# Substitutions in a minibinder against a HEPN domain protein

The target was the pEK499-p136 HEPN domain-containing protein from Bacteroidales.

Target sequence: MSNYQNRIDFISRTRQILVQYEHNCNSEKTLFMNCCVGLLIMPQQCADHDKNISVDGLVDYENWGIDTTKITANEHRKGVDKNSIENIAYHIRNSICHYRFDIMNCNVENIENIHIMDKSGDDVNAPITFDLELSFDDFRKFVLKYADKLEEKLTNS

Starting binder sequence: YNALVEAVKKAGLTAKEVMIIVIDMTKLLPKTFKIIDKDKSLSDKEKLKLEKKAIDKYYENLLAINLGYEHQN

This is the structural model for those sequences.
Amino acid sequence: MSNYQNRIDFISRTRQILVQYEHNCNSEKTLFMNCCVGLLIMPQQCADHDKNISVDGLVDYENWGIDTTKITANEHRKGVDKNSIENIAYHIRNSICHYRFDIMNCNVENIENIHIMDKSGDDVNAPITFDLELSFDDFRKFVLKYADKLEEKLTNS
Amino acid sequence: YNALVEAVKKAGLTAKEVMIIVIDMTKLLPKTFKIIDKDKSLSDKEKLKLEKKAIDKYYENLLAINLGYEHQN
Repeated sequence: MSNYQNRIDFISRTRQILVQYEHNCNSEKTLFMNCCVGLLIMPQQCADHDKNISVDGLVDYENWGIDTTKITANEHRKGVDKNSIENIAYHIRNSICHYRFDIMNCNVENIENIHIMDKSGDDVNAPITFDLELSFDDFRKFVLKYADKLEEKLTNS
Repeated sequence: YNALVEAVKKAGLTAKEVMIIVIDMTKLLPKTFKIIDKDKSLSDKEKLKLEKKAIDKYYENLLAINLGYEHQN
């Protein structure tokens, strides 16, 4: 079986956990956040770096949980639009993979915000290449939408 | 499963520390797939079975970590 099947299985199982945990009395935002981390990291790690997620046409940033006016630093590769989903996802994944985030206003039952920061290196003096603070709900929207697009692409391959 | 739940429950971790553990665990899964895929002694069917078991173990650990964090004292 191809690597695509394992990635599709991972995405599907993670989404099922997220759906099951969505019932209203559940304040388990930490499990949701951890599932979102898995969706963001694991499929891309198997794809080895890929910019496989391009969004054709105009991006509905609200449905992606992104307010581009709140991004205070945003470097991009030549030929890649800084506000593209590809560039934003690259920075968010890289920030999380290098532990460059802060969980804000949280306790065991609640997470309100995540502050995501990407840097060009591990040095304390390394330039900040991306800086975004977003609510838990907006982060969740981004990751779920991202996983939808990745699964769609893997299924159609 | 129960041993991991109890270890996390006793550790007194912050939400970020829990996420770091999950991030590290998530990074290991593709590495495990590469090791399995490169093993010349395994058939393709055996590779798939081992990779599925690795995914099953990943989710068992994920849920145990979350349960331990929920009930930490």

All structures and binding outcomes here are computed predictions, with no experimental measurements behind them.

## I23→Q/I55→V/N66→Q

In the starting binder, I23 on helix 2 sat against target V37, I41, I96, Y99 and F101. On helix 3, I55 touched target R13, and N66 hydrogen-bonded to the backbone of target L31. The mutant was predicted to bind worse, so the starting design remained the current lead. It could not be placed reliably on the target, leaving its contacts unknown. A polar glutamine facing a hydrophobic patch was one plausible cause.

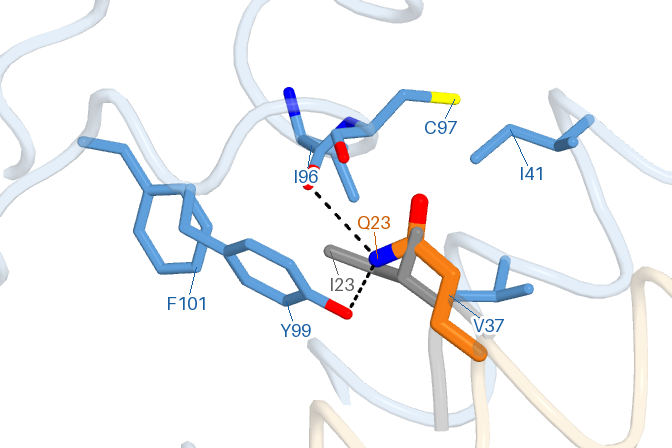
I23→Q near target V37, I96, Y99 and F101, with the old side chain gray, the new one orange and target residues blue. Only one of the repeated predictions is pictured each time, with dashes for its possible hydrogen bonds; the text counts only contacts that most of the models share.

## Y59→F

Binder Y59, on helix 3, lay against target F10, R13, T14 and I17 and formed hydrogen bonds with T14 and the F10 backbone. Phenylalanine was predicted to bind better, and this mutant became the current lead. The ring kept the same neighbors without the hydrogen bonds, suggesting that those bonds had not repaid the cost of removing the hydroxyl from water.

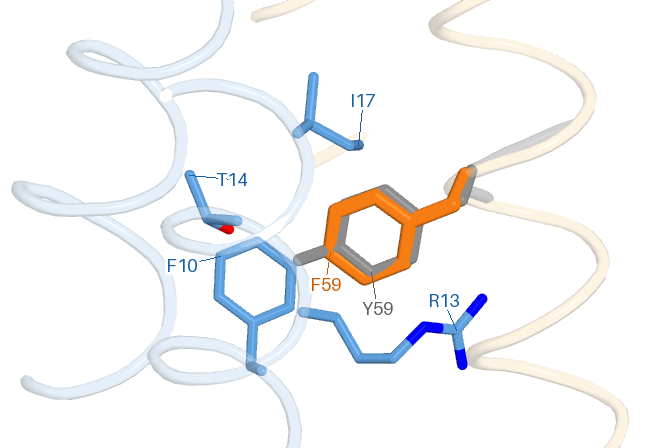
Y59→F beside target F10, R13, T14 and I17.

## I20→K/F59→Y/L67→Y

Binder I20, on helix 2, touched target Y99, F59 occupied the site around target F10 and I17, and L67 had no stable partner. This combination was predicted to bind worse than the current lead and was dropped. K20 still touched target Y99, Y67 stayed clear, and Y59 regained hydrogen bonds to target F10 and T14. The restored hydroxyl probably contributed, given the preceding result, although the lysine may have added a cost.

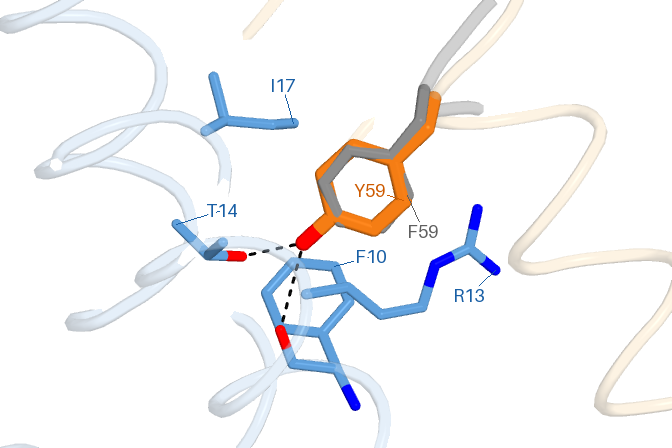
F59→Y among target F10, R13, T14 and I17.

## E51→L/L63→M/N66→L

Along binder helix 3, E51 hydrogen-bonded to target N6, L63 touched target I17, and N66 bonded to the backbone of target L31. Predicted binding was worse, and the current lead stood. L51 only grazed target N6, M63 reached target Y21 as well as I17, and L66 rested against target L31 and N34. The added nonpolar contact apparently did not make up for the hydrogen bonds that the leucines could not form.

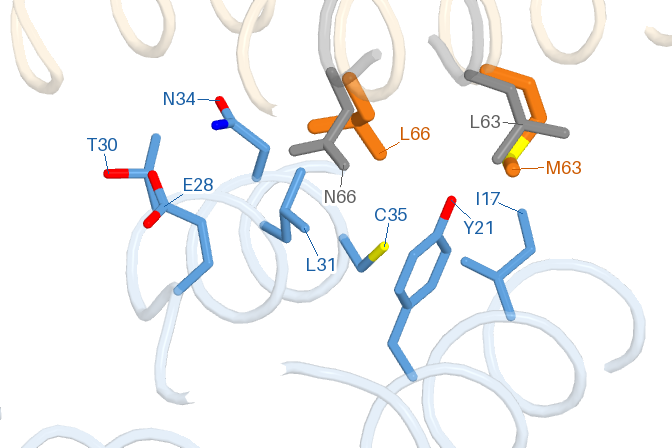
L63→M/N66→L near target I17, Y21, L31 and N34.

## P30→V/K52→E

Binder P30, within helix 2, contacted target M42, Q45 and C46, while K52 on helix 3 made no lasting contact. The mutant was predicted to bind better, and both substitutions joined F59 in the current lead. V30 touched target M42 and Q45, and E52 brushed target N6. Elsewhere on helix 2, A15 reached target I103, M19 reached target I96, and K27 gained a hydrogen bond to target Y99. Removing a proline, which interrupts helical hydrogen bonding, may have let the helix seat better.

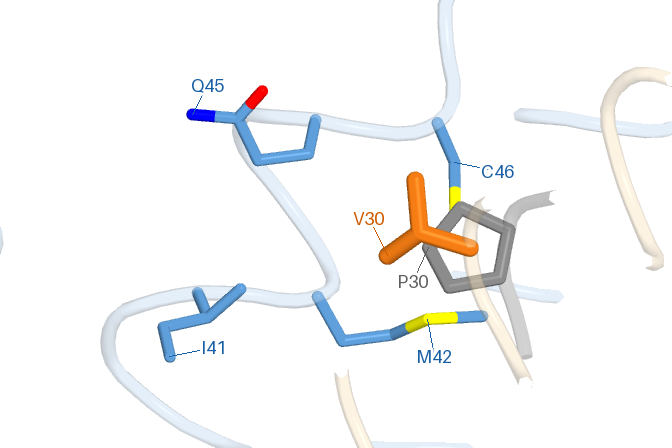
P30→V beside target M42, Q45 and C46.

## I23→L/L48→K/L62→I

Binder I23 contacted target V37, I96, Y99 and F101. On helix 3, L48 skimmed target N6, and L62 skimmed target L31, N34 and C35. This mutant was predicted to bind far worse and was discarded. L23 traded target F101 for C97, K48 had no stable contact, and I62 remained marginal. Binder K16 also lost its hydrogen bond to the target Y99 backbone. Leucine's different branching may have displaced helix 2, though its effect was not isolated.

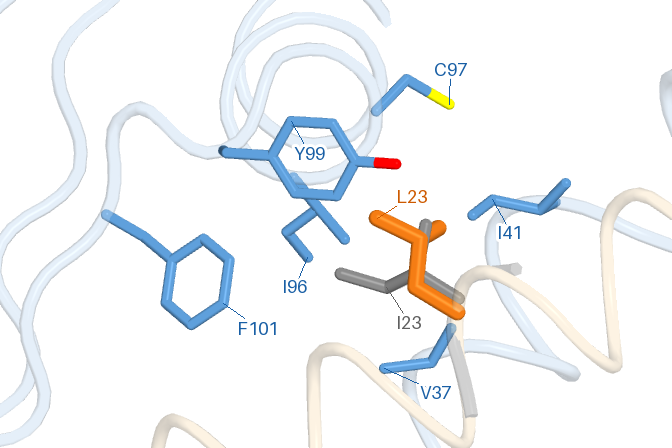
I23→L among target V37, I96, C97, Y99 and F101.

## D37→E

Binder D37, late in helix 2, had no persistent contact with the target. With glutamate, the design was predicted to bind about equally well, and D37 was retained. The longer side chain just reached target N3, so keeping the same charge at the edge of the interface seemed to matter little.

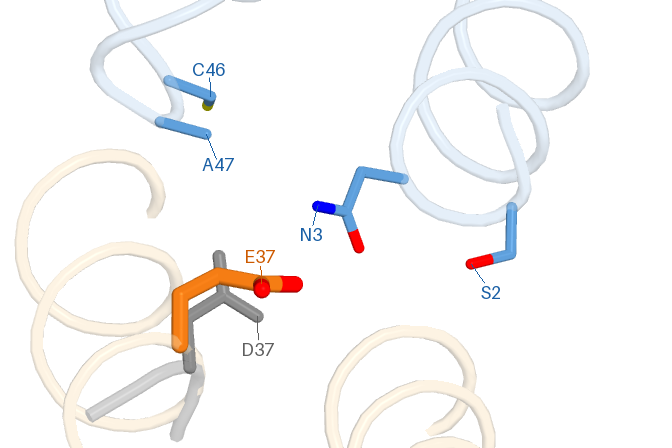
D37→E near target S2, N3, C46 and A47.

## F33→Y/E51→Q/E70→V

Binder F33, on helix 2, lay against target N6, M42 and C46, and E51 hydrogen-bonded to target N6. E70, at the end of helix 3, touched target C25 and bonded to the backbone of target N26 and S27. The mutant was predicted to bind worse and was not kept. Y33 held its contacts and added a bond to the target N3 backbone, and Q51 still bonded to target N6. V70 touched only target S27, making the lost loop hydrogen bonds a plausible cause.

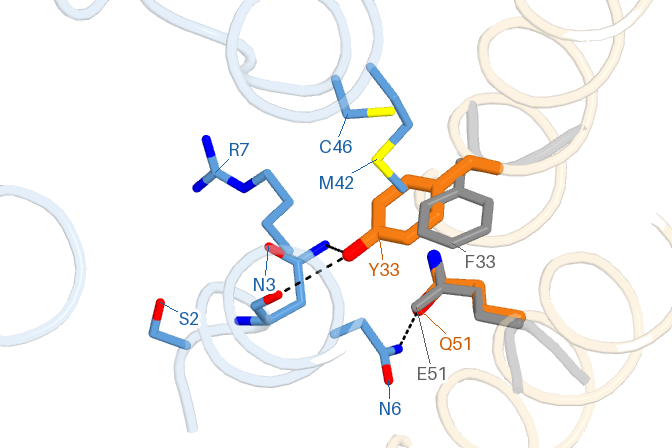
F33→Y/E51→Q near target N3, N6, M42 and C46.

## E70→D

Binder E70, which engaged the target loop from C25 to S27, was next shortened on its own. Predicted binding was essentially unchanged, and the current lead kept glutamate. D70 preserved the backbone hydrogen bonds and added one to the target S27 side chain, while binder N66 switched its bond from target S27 to N34. Either acid appeared able to hold this loop.

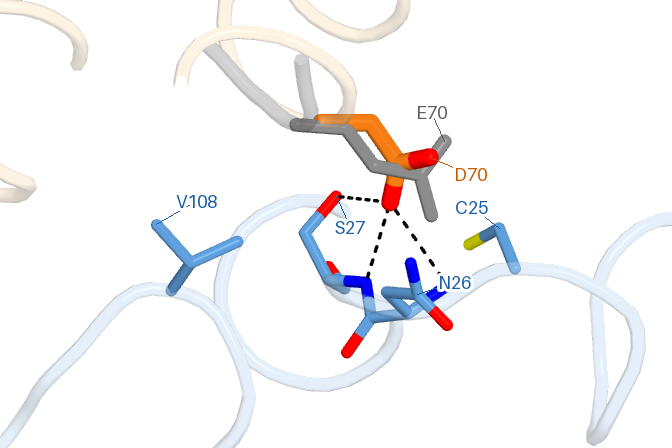
E70→D beside target C25, N26 and S27.

## V18→F

Binder V18, on helix 2, made only glancing contact with target N34. The phenylalanine mutant was predicted to bind worse and was set aside. Its ring lay against target T30 and N34, but binder A15 lost target I103, and binder M19 moved from target V37 and I96 toward I103. The added bulk probably pushed neighboring residues out of more favorable positions.

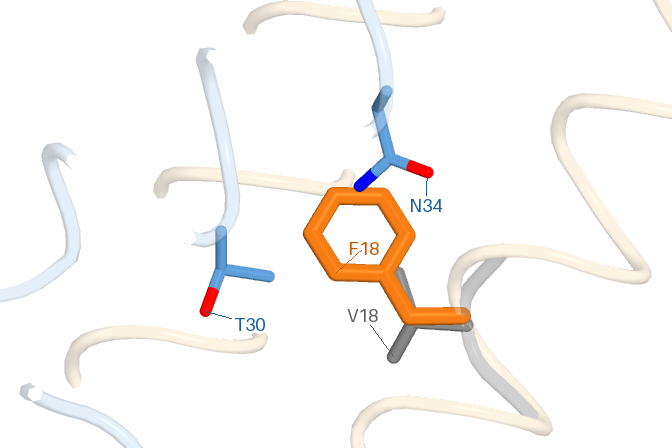
V18→F beside target T30 and N34.

## V5→A/A15→P/D44→K

Binder A15, near the start of helix 2, touched target I103. Neither V5 on helix 1 nor D44 on helix 3 contacted the target consistently. The mutant was predicted to bind better, and all three substitutions entered the current lead. P15 touched target C106 as well as I103, while A5 and K44 stayed off the interface. Proline is well tolerated in a helix's first turn and may have added rigidity and contact, although indirect effects of the other substitutions could not be excluded.

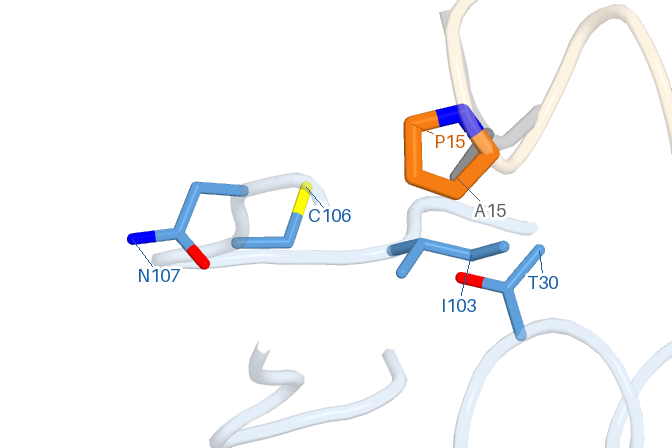
A15→P near target I103, C106 and N107.

## M19→Y

Binder M19, on helix 2, nestled among target M33, V37, I96 and F101. Tyrosine here was predicted to bind far worse, so methionine stayed. Y19 kept those neighbors, added target Y99 and bonded to the target I96 backbone. However, binder K16 lost its hydrogen bonds to the backbone of target Y99 and F101, and P15 lost target I103. The rigid ring likely pried this end of the helix away from a site that flexible methionine could fit.

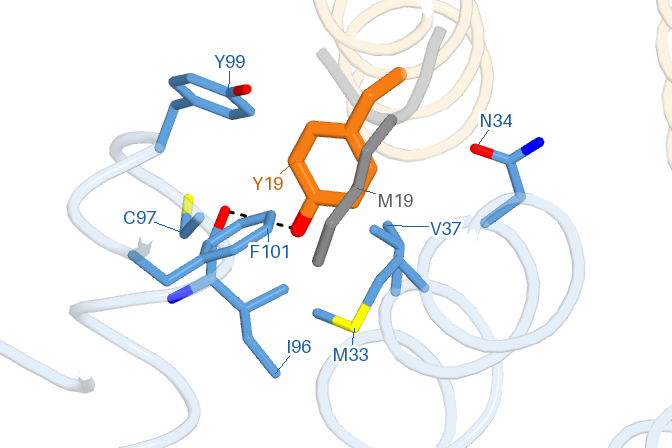
M19→Y among target M33, V37, I96, Y99 and F101.

## V30→P/K49→E

In the current lead, V30 contacted target M42, Q45 and C46, and K49 on helix 3 had no regular partner. The pair of substitutions gave worse predicted binding and was rejected. P30 lacked the contact with target M42, E49 stayed off the target, and binder K27 lost its bond to target Y99. This mirrored the earlier P30→V result and supported a cost for proline within the helix, though neither mutant changed position 30 alone.

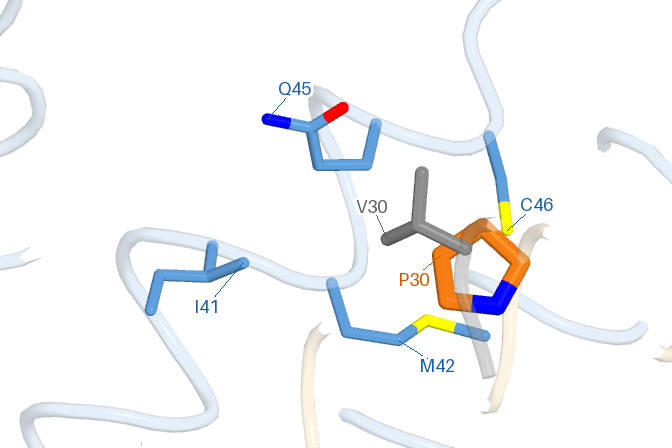
V30→P beside target M42, Q45 and C46.

## V22→M/F59→L/L63→Y

Binder V22, on helix 2, touched target N34 and V37. F59 spanned target F10, R13, T14 and I17, and L63 also met I17. The mutant was predicted to bind far worse, leaving the current lead in place. M22 kept only target N34 and L59 only target R13, whereas Y63 added target Y21. Binder P15 lost target I103, and K16 lost its bond to target Y99. Leucine was probably too small for the phenylalanine site, though the enlarged side chains may also have interfered.

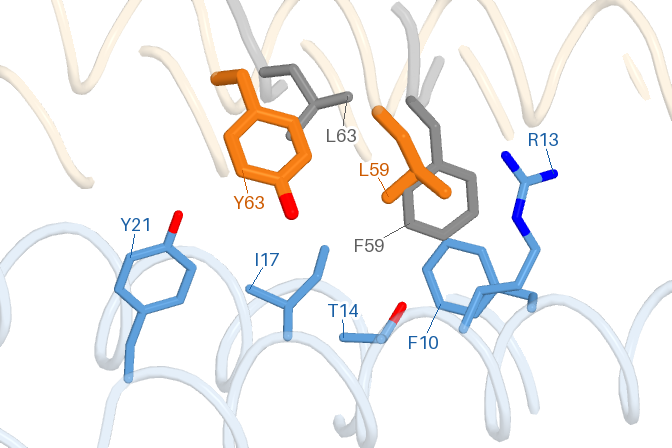
F59→L/L63→Y near target F10, R13, T14, I17 and Y21.

## I23→W/F59→L

Binder I23 faced target V37, I96, Y99 and F101, and F59 covered the target helix from F10 to I17. Replacing both gave a design predicted to bind far worse, and neither substitution was kept. W23 contacted target I41 and C97 instead, and L59 reached only target R13 and I17. Binder K16 lost its backbone hydrogen bonds, and P15 again left target I103. The likely explanation was one site overfilled and the other underfilled.

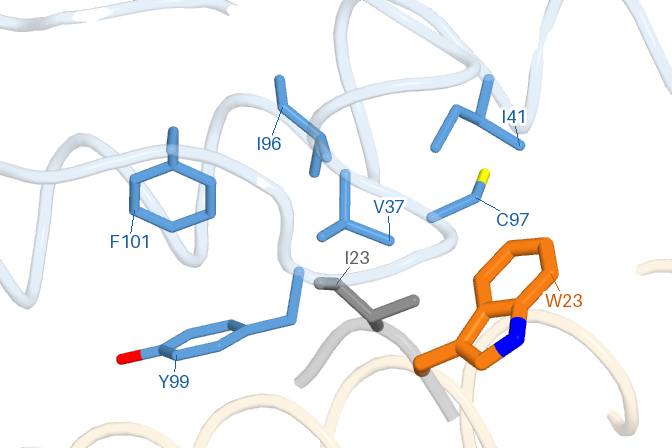
I23→W among target V37, I41, I96, C97, Y99 and F101.

## K38→Y/E51→R/Y69→Q

Binder K38, on helix 2, formed a salt bridge with target D48. On helix 3, E51 bonded to target N6, and Y69 rested on target S27 and T30. The mutant was predicted to bind worse and was not carried forward. Y38 scarcely reached target D48, R51 still bonded to target N6, and Q69 replaced the ring contacts with a hydrogen bond to target T30. Binder P15 lost target I103, and K16 lost its bond to target Y99. Losing the salt bridge or the aromatic surface could each have contributed.

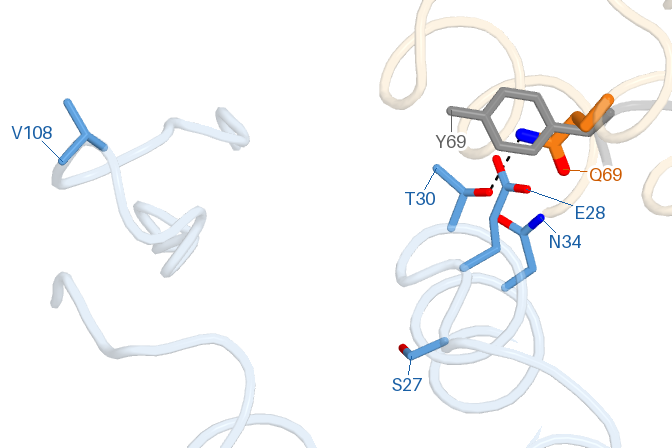
Y69→Q near target S27, E28 and T30.

## Final design: V5→A/A15→P/P30→V/D44→K/K52→E/Y59→F

The best design was predicted to bind far better than the starting binder, and its interface was modelled with confidence.

Final binder sequence: YNALAEAVKKAGLTPKEVMIIVIDMTKLLVKTFKIIDKDKSLSKKEKLKLEEKAIDKYFENLLAINLGYEHQN

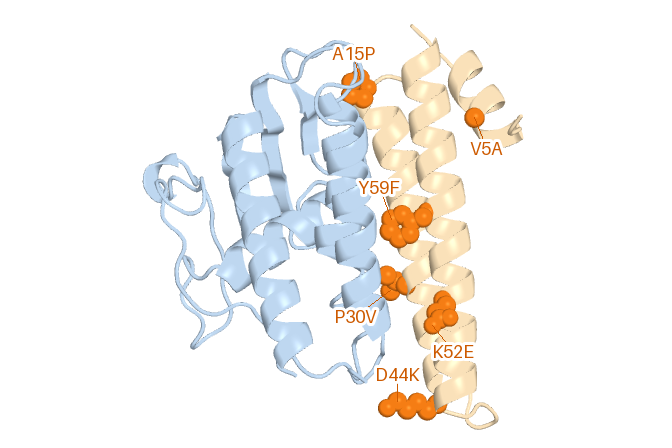
The final complex, with the target pale blue, the binder pale orange and side chains that differ from the start as orange spheres.

On binder helix 2, the predictions favored moderately sized hydrophobic residues, M19 and I23, against the target patch of V37, I96 and F101. Polar contacts flanked them: K16 with target D102 and the backbone of Y99 and F101, D24 and K27 with target Y99, and K34 and K38 with target D48. Every mutant predicted to bind far worse had lost the bond from K16 to the target Y99 backbone. Proline at position 15 and valine at position 30 accompanied gains, although neither was tested alone.

On helix 3, the predictions favored phenylalanine at position 59, against target F10, R13, T14 and I17. Either acid served at position 70, and combined substitutions gave weaker support for keeping E51, N66 and Y69. They disfavored aromatic bulk at binder positions 18 and 19 and a hydroxyl at 59 and, less certainly, leucine at 59, proline at 30 and replacement of I23. New contacts generally did not improve predicted binding when they disturbed the fit of helix 2.